The binder covered a surface of helices, strands and loops, rich in lysine and arginine, on a GIY-YIG nuclease family protein from Nostoc. All structures and binding effects described here, however plausible, were computed rather than measured.

Target sequence: MNVKTINPFELPSLPLDNYLQLPSYQAIYFVFSEDEIAYIGKTKNLTQRLKAHNRRKQFTKMGDKTRIAWLECSDTQLLGQIETALINYFKPRLNGTNNPDASKRINTILSSEVYELVKNLAGIERRSQSQTAAILIEEALEARNLLQKNSLTDKGKGTA

Starting minibinder, 93 residues: GRTLTITAPAGLSLNATKKLLKDQVKSISSLLSDGGTKELKDIIDDQFDDRDFRYQAETSNMTIEIHLDKNGNILPVDIDFEYDPEAALLNNQ

Modelled complex:
Amino acid sequence: MNVKTINPFELPSLPLDNYLQLPSYQAIYFVFSEDEIAYIGKTKNLTQRLKAHNRRKQFTKMGDKTRIAWLECSDTQLLGQIETALINYFKPRLNGTNNPDASKRINTILSSEVYELVKNLAGIERRSQSQTAAILIEEALEARNLLQKNSLTDKGKGTA
Amino acid sequence: GRTLTITAPAGLSLNATKKLLKDQVKSISSLLSDGGTKELKDIIDDQFDDRDFRYQAETSNMTIEIHLDKNGNILPVDIDFEYDPEAALLNNQ
């Protein structure tokens, strides 16, 4: 499917406050913050989705200019494919962020020397020790040319 | 109006979470206006179409606050998550 031919700004839309006037059919929807696509989702019932969205409080805080645009799609299998393609193409800022720990955790044991270096660096840079370690690991991976893009969509391996 | 609460713990399968929430909707059905039970069950089903919701349902304790007007009609629903790092660790394995 070619998502480049879809212009969300030309789709039918309503203010978020008017969500009761949204259609009740199956659709892809776009949450606009003024001229930015802030979130893309899919639903079997658009009105119902906006009544009970897990991000509803966040959307409300975006202000009075928040709008909902939509693209009707009666094909349930295609609905998921379209949503994924649109999210990948437009990269809306809120998609994936409702999981602030979309990262994976590893447990490791550091030598006392390494631990103290991480602790001291964390203090100097006014970060947590965990954030400091994560940054250092990313820098080491970049130095080895092992990072291509920061993607948080993959789940890790193993059971802790 | 009044506010009713249904909950689900982190760490369940998505199907188990859905069933647990729907069972709680049944337990409050007498407080809802005509059609309210079906509406809440449909709301619950639709949440699981959202990728971000599915991740949060697996990794967080969920609270759904169901606000009712004086006639038992459903007002906008609030969904809150409390991240559970132990459950998130197990689900990411």

The binder met this surface mainly through helix 2, helix 3 and strand 3, each presenting acidic side chains to the target's basic ones. Every mutant was made from, and compared with, the best design so far, termed the reference.

With Y55Q+V77Y, the binder was predicted to bind less avidly. Binder Q55 exchanged packing on target N99 for packing and hydrogen bonding with N98. Binder Y77 still lay against target A52 but lost the backbone hydrogen bonds to K51 and R56, suggesting that the bulky ring kept strand 3 from seating closely.

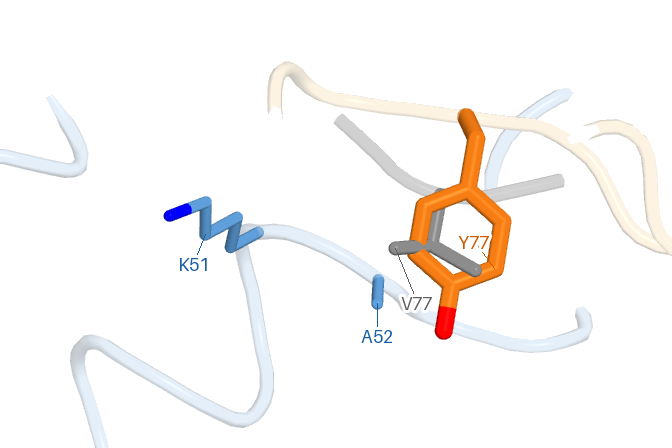
V77Y near target K51 and A52, with the old side chain gray, the new one orange and target residues blue. The close-ups each come from a single predicted structure, whose polar contacts are dashed; the description keeps to bonds found in a majority of the models.

When the binder took on E39S+D49E+Y83F, its predicted engagement was impaired. Binder S39 only grazed target Q48, whereas glutamate had formed a salt bridge with target K51. Binder E49 retained the bonds to target K42, and position 83 had no steady contact either way, making the lost bridge a plausible cause.

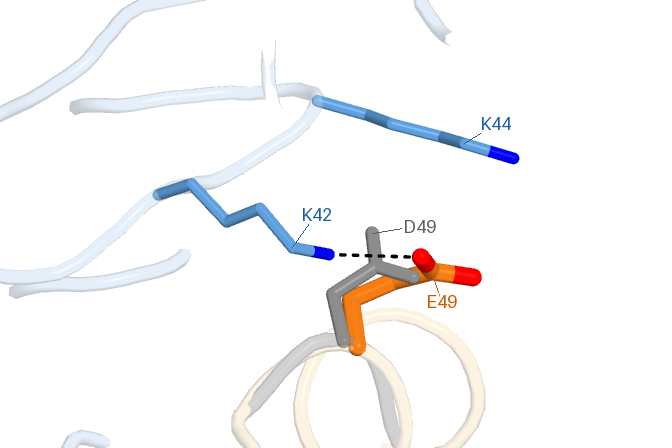
D49E beside target K42 and K44.

Applied to the reference, D52N+D78W strongly disfavored modelled binding. Neutral binder N52 merely rested on target R55, losing that salt bridge and the hydrogen bond to the G96 backbone. Binder W78 covered target R56, K57 and T60 but could not bridge to R56. The pose shifted, and added bulk apparently compensated poorly for lost charge.

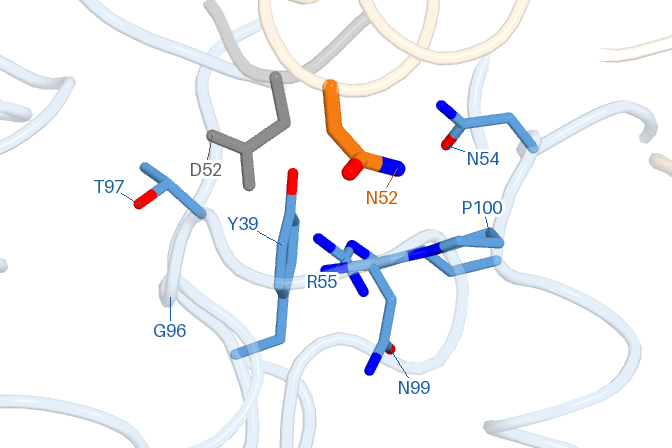
D52N among target Y39, R55 and G96.

Given Q47L+Y55R, the mutant was expected to surpass the reference in binding, and it became the new reference. Binder L47 gave up hydrogen bonds to target R49 and A52. Binder R55 left target N99 and hydrogen-bonded to N98 and the backbone of G96 and T97, despite the nearby positive charge of target R55. Arginine suits exposed backbone carbonyls, although neither substitution was tested alone.

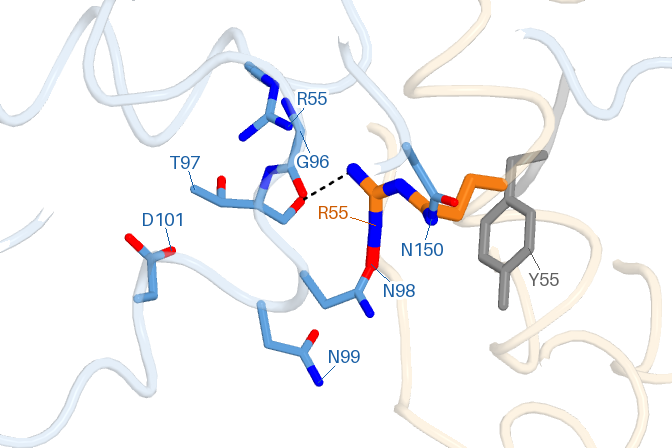
Y55R with target R55, G96, T97 and N98.

Once D46H+F53H+E58Q was introduced, the binder was predicted to bind far more loosely, and it could not be placed reliably. Binder D46 had hydrogen-bonded to target T43 and binder F53 had leaned on target N54, while binder E58 had no steady partner. The histidines may have disrupted the former contacts.

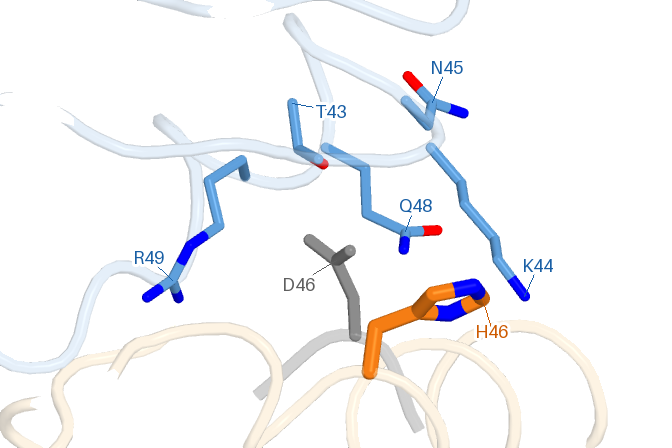
D46H, overlaid on the reference pose, near target T43, K44 and R49.

With R54N+R55Y+Y83L, the binder was expected to bind about as before, and the reference was kept. Binder Y55 packed against target N98 without arginine's hydrogen bonds, while binder N54 and L83 made no lasting contact. New bonds elsewhere, including a salt bridge from binder D49 to target K42, may have compensated. Arginine at binder position 55 thus appeared dispensable.

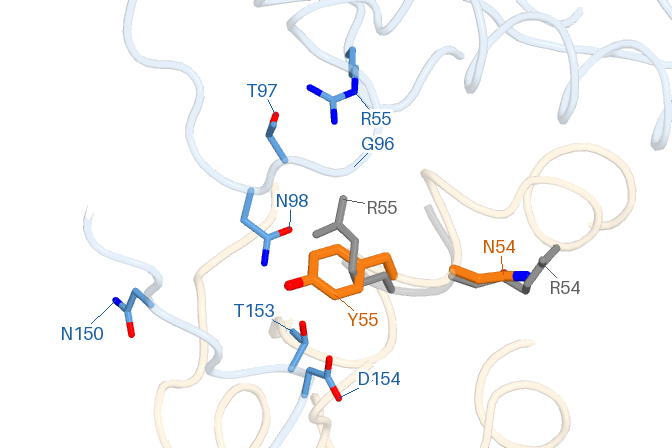
R55Y and R54N near target R55, G96, T97 and N98.

When the binder acquired Q56M+I74L, its computed engagement was severely impaired. Binder M56 settled against target N98, which glutamine had only brushed, and binder L74 preserved the contacts with target K51. The pose shifted and binder D42 lost its backbone hydrogen bond to target Q48, but the local contacts did not explain so large a decline.

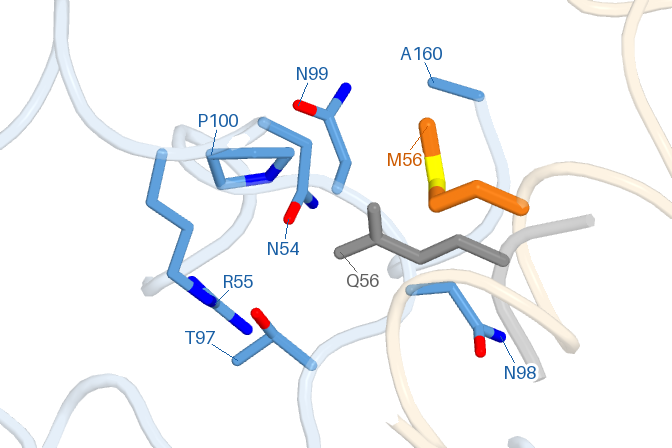
Q56M with target N54, T97 and N98.

Applied to the reference, D46S+D52E heavily disfavored predicted binding and left the pose uncertain. Binder D46 had engaged target T43, and binder D52 had bonded to target R55 and G96. Glutamate keeps the charge but is longer, while serine is shorter and neutral, so precise reach may have mattered at either site.

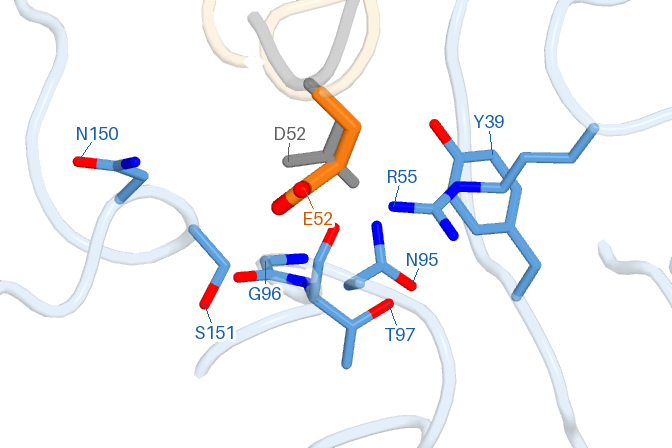
D52E, overlaid on the reference pose, near target R55, N95 and G96.

Given D49Q+D52Y, the mutant was expected to fall far short of the reference, and no dependable pose emerged. Binder D49 had bonded to target K42 through its backbone, which glutamine could also do. The likelier liability was binder Y52, a large neutral ring replacing the carboxylate paired with target R55.

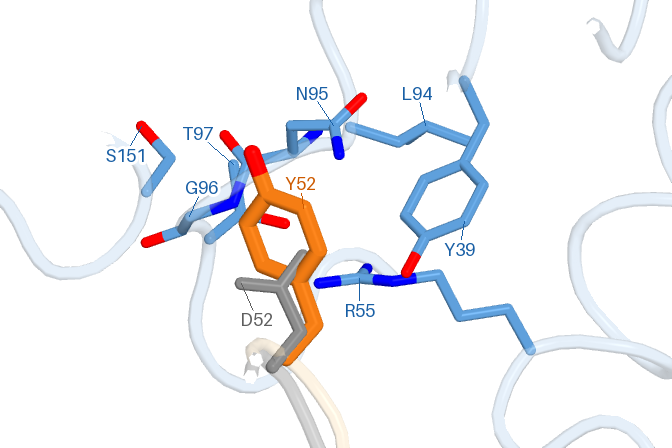
D52Y, superposed on the reference pose, among target Y39, R55 and G96.

Once E39Y+R51Y+D52R was introduced, modelled binding was much looser, with no credible placement. The substitutions removed the binder side chains that had bridged to target K51, hydrogen-bonded to T84 and bridged to R55, respectively. Charge reversal at binder position 52 may have turned attraction into repulsion.

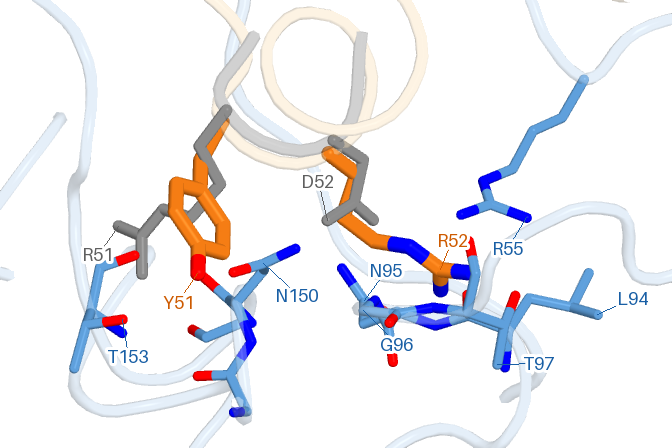
D52R and R51Y, overlaid on the reference pose, near target R55, N95 and G96.

With E58M+L75F, the binder was predicted to bind far less avidly, and its position was unresolved. Binder E58 had lacked a steady contact and binder L75 had only skimmed target K51, so the contacts offered no clear explanation.

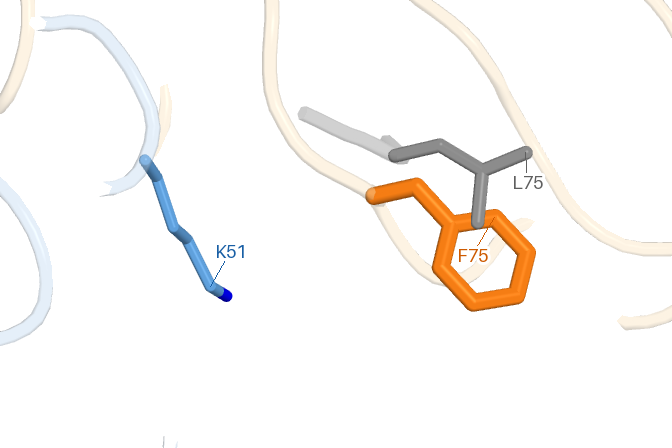
L75F beside target K51.

When the binder took on D49W+R51H, its predicted engagement was enhanced, and this mutant became the reference. Binder W49 kept the backbone hydrogen bond to target K42 and spread across K42, T43, K44, T76 and L79. Binder H51 lost the hydrogen bond to target T84. The gain plausibly came from the indole ring, which suits a patch of leucine, threonine methyl groups and the aliphatic stems of lysines.

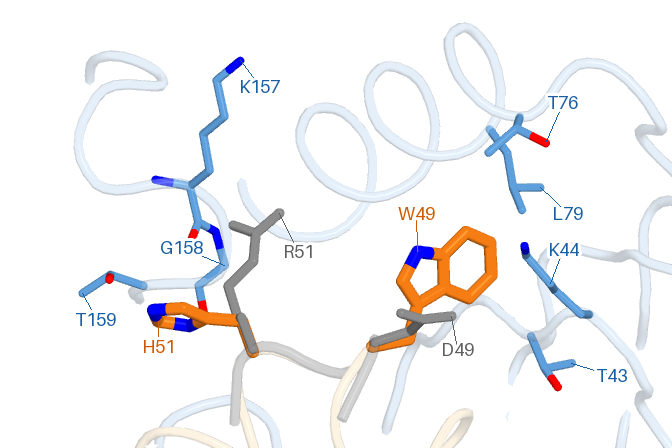
D49W and R51H with target T43, K44, T76 and L79.

Applied to the reference, D46N+R55M disfavored computed binding. Binder N46 still hydrogen-bonded to target T43 but no longer packed there, and its backbone partner changed from target K44 to N45. Binder M55 traded a hydrogen bond to target G96 for packing on N98. Either rearrangement could have loosened the fit.

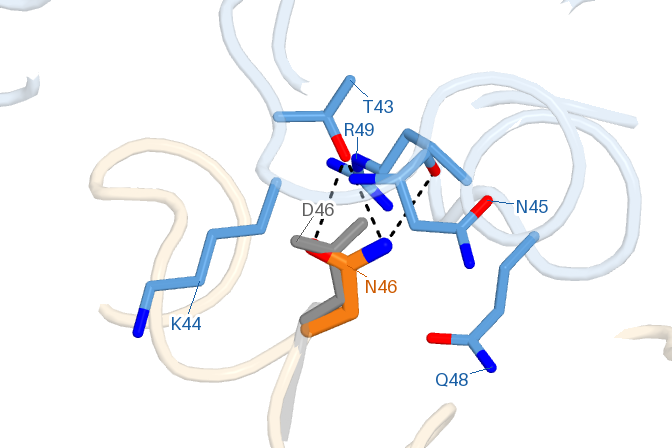
D46N near target T43, K44 and N45.

Given R55K+I74G, the mutant was expected to fall short of the reference. Binder K55 lost hold of target G96, binder G74 lost both packing and backbone bonding with target K51, and the pose shifted. Lysine offers fewer hydrogen-bond donors than arginine, and glycine may have made the binder loop too flexible.

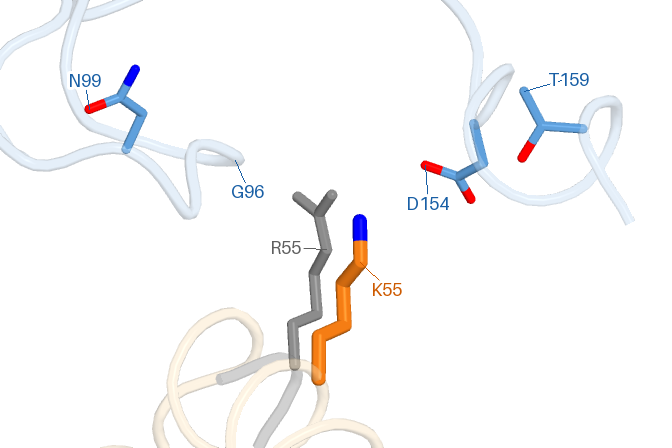
R55K with target G96 and N99.

Once I43T+D46P+I74A was introduced, the binder was predicted to bind more loosely. Binder T43 stayed on target A52 but moved from Q48 to K51, which binder A74 no longer held. Binder P46 lost the hydrogen bonds to target T43 and K44. Proline lacks a polar side chain and may also have strained helix 2.

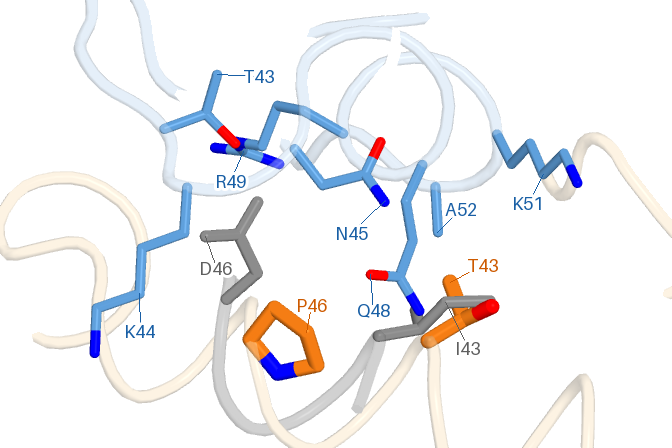
D46P and I43T along target T43, K44, Q48, K51 and A52.

With Q56N+V77I, predicted binding was essentially unchanged, and the reference stood. The shorter binder N56 lost its hydrogen bond to target N54. Binder I77, β-branched like valine, kept the contacts with target K51 and A52 and made a backbone hydrogen bond to R56, consistent with a strand that tolerated modest enlargement.

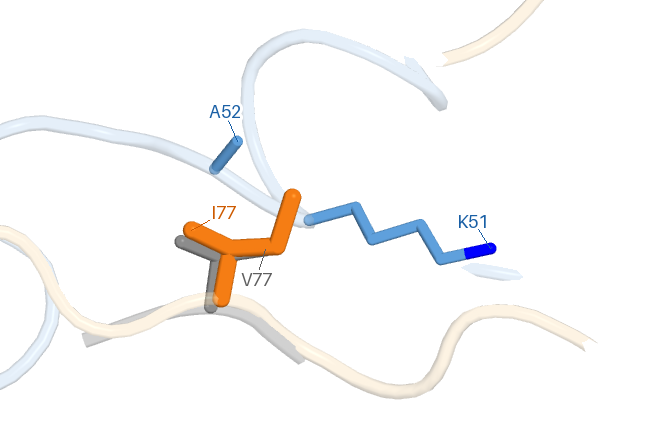
V77I beside target K51 and A52.

When the binder acquired D42L+D50Y+L75W, its modelled engagement was greatly impaired, and no trustworthy pose remained. Binder D50 had hydrogen-bonded to target Y39 and formed a salt bridge with R49, which tyrosine could not reproduce. Binder D42 had bonded to target Q48 through its backbone, and binder L75 had scarcely reached target K51. Losing binder D50 was therefore a likely, though unisolated, cause.

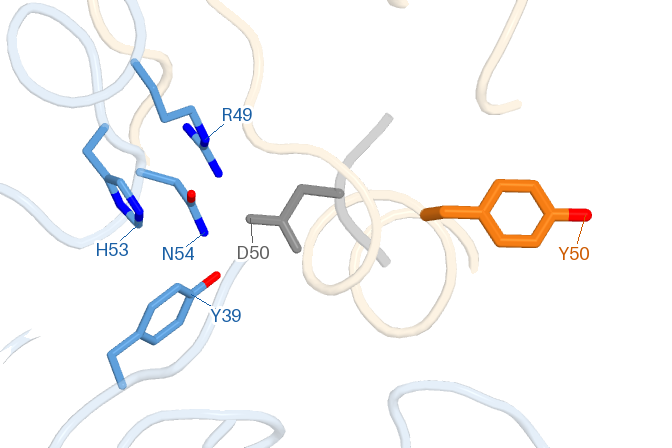
D50Y, overlaid on the reference pose, near target Y39 and R49.

Applied to the reference, H51R+T59I+P76D favored predicted binding and was carried forward. Binder D76 exchanged proline's packing on target Y19 for packing and a salt bridge with R56, probably improving the charge match along strand 3. Binder R51 lightly touched target T84 and I87, and binder I59 brushed target N98. Binder Q56 also gained contacts with target N98 and N99, so the benefit may have been shared.

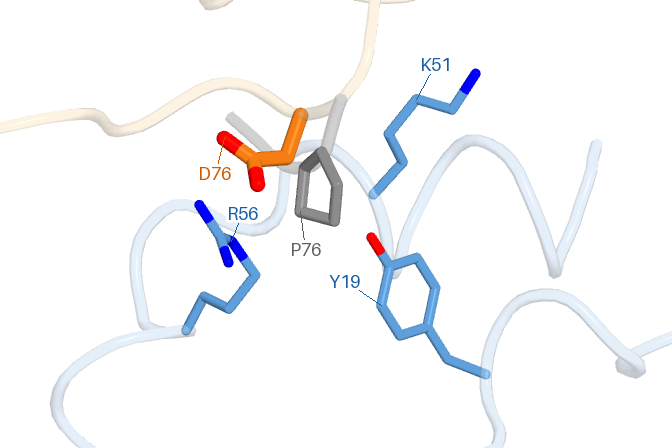
P76D with target Y19, K51 and R56.

This last mutant was the best design overall, with a confidently modelled interface and far better predicted binding than the start. It carried Q47L+D49W+Y55R+T59I+P76D, position 51 having returned to arginine.

Final sequence: GRTLTITAPAGLSLNATKKLLKDQVKSISSLLSDGGTKELKDIIDDLFWDRDFRRQAEISNMTIEIHLDKNGNILDVDIDFEYDPEAALLNNQ

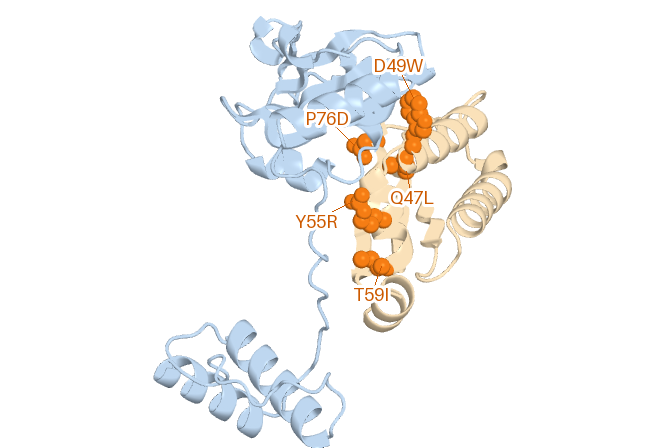
The final complex, with the target pale blue, the binder pale orange and side chains that differ from the start as orange spheres.

Overall, the predictions favored a binder that answered the target's basic residues with carboxylates: binder E39 for target K51, binder D50 for target R49, binder D52 for target R55, and binder D76, D78 and D80 for target R56 and K57. They also favored aspartate at binder position 46, hydrogen-bonded to target T43 and K44, and a large aromatic at position 49, reaching target T76 and L79. Isoleucine at binder position 74 and valine or isoleucine at 77 accompanied backbone bonding to target K51. The need for arginine at binder position 55 was less clear, as it had no steady contact in the final model.

The predictions argued most consistently against replacing binder D52, since every mutant that did so, even with glutamate, fared far worse. They also disfavored removing the acids at binder positions 39, 46, 50 and 78, shrinking position 74, and placing aromatic rings at 75 or 77. Because substitutions were always made in combination, each of these preferences remained an inference.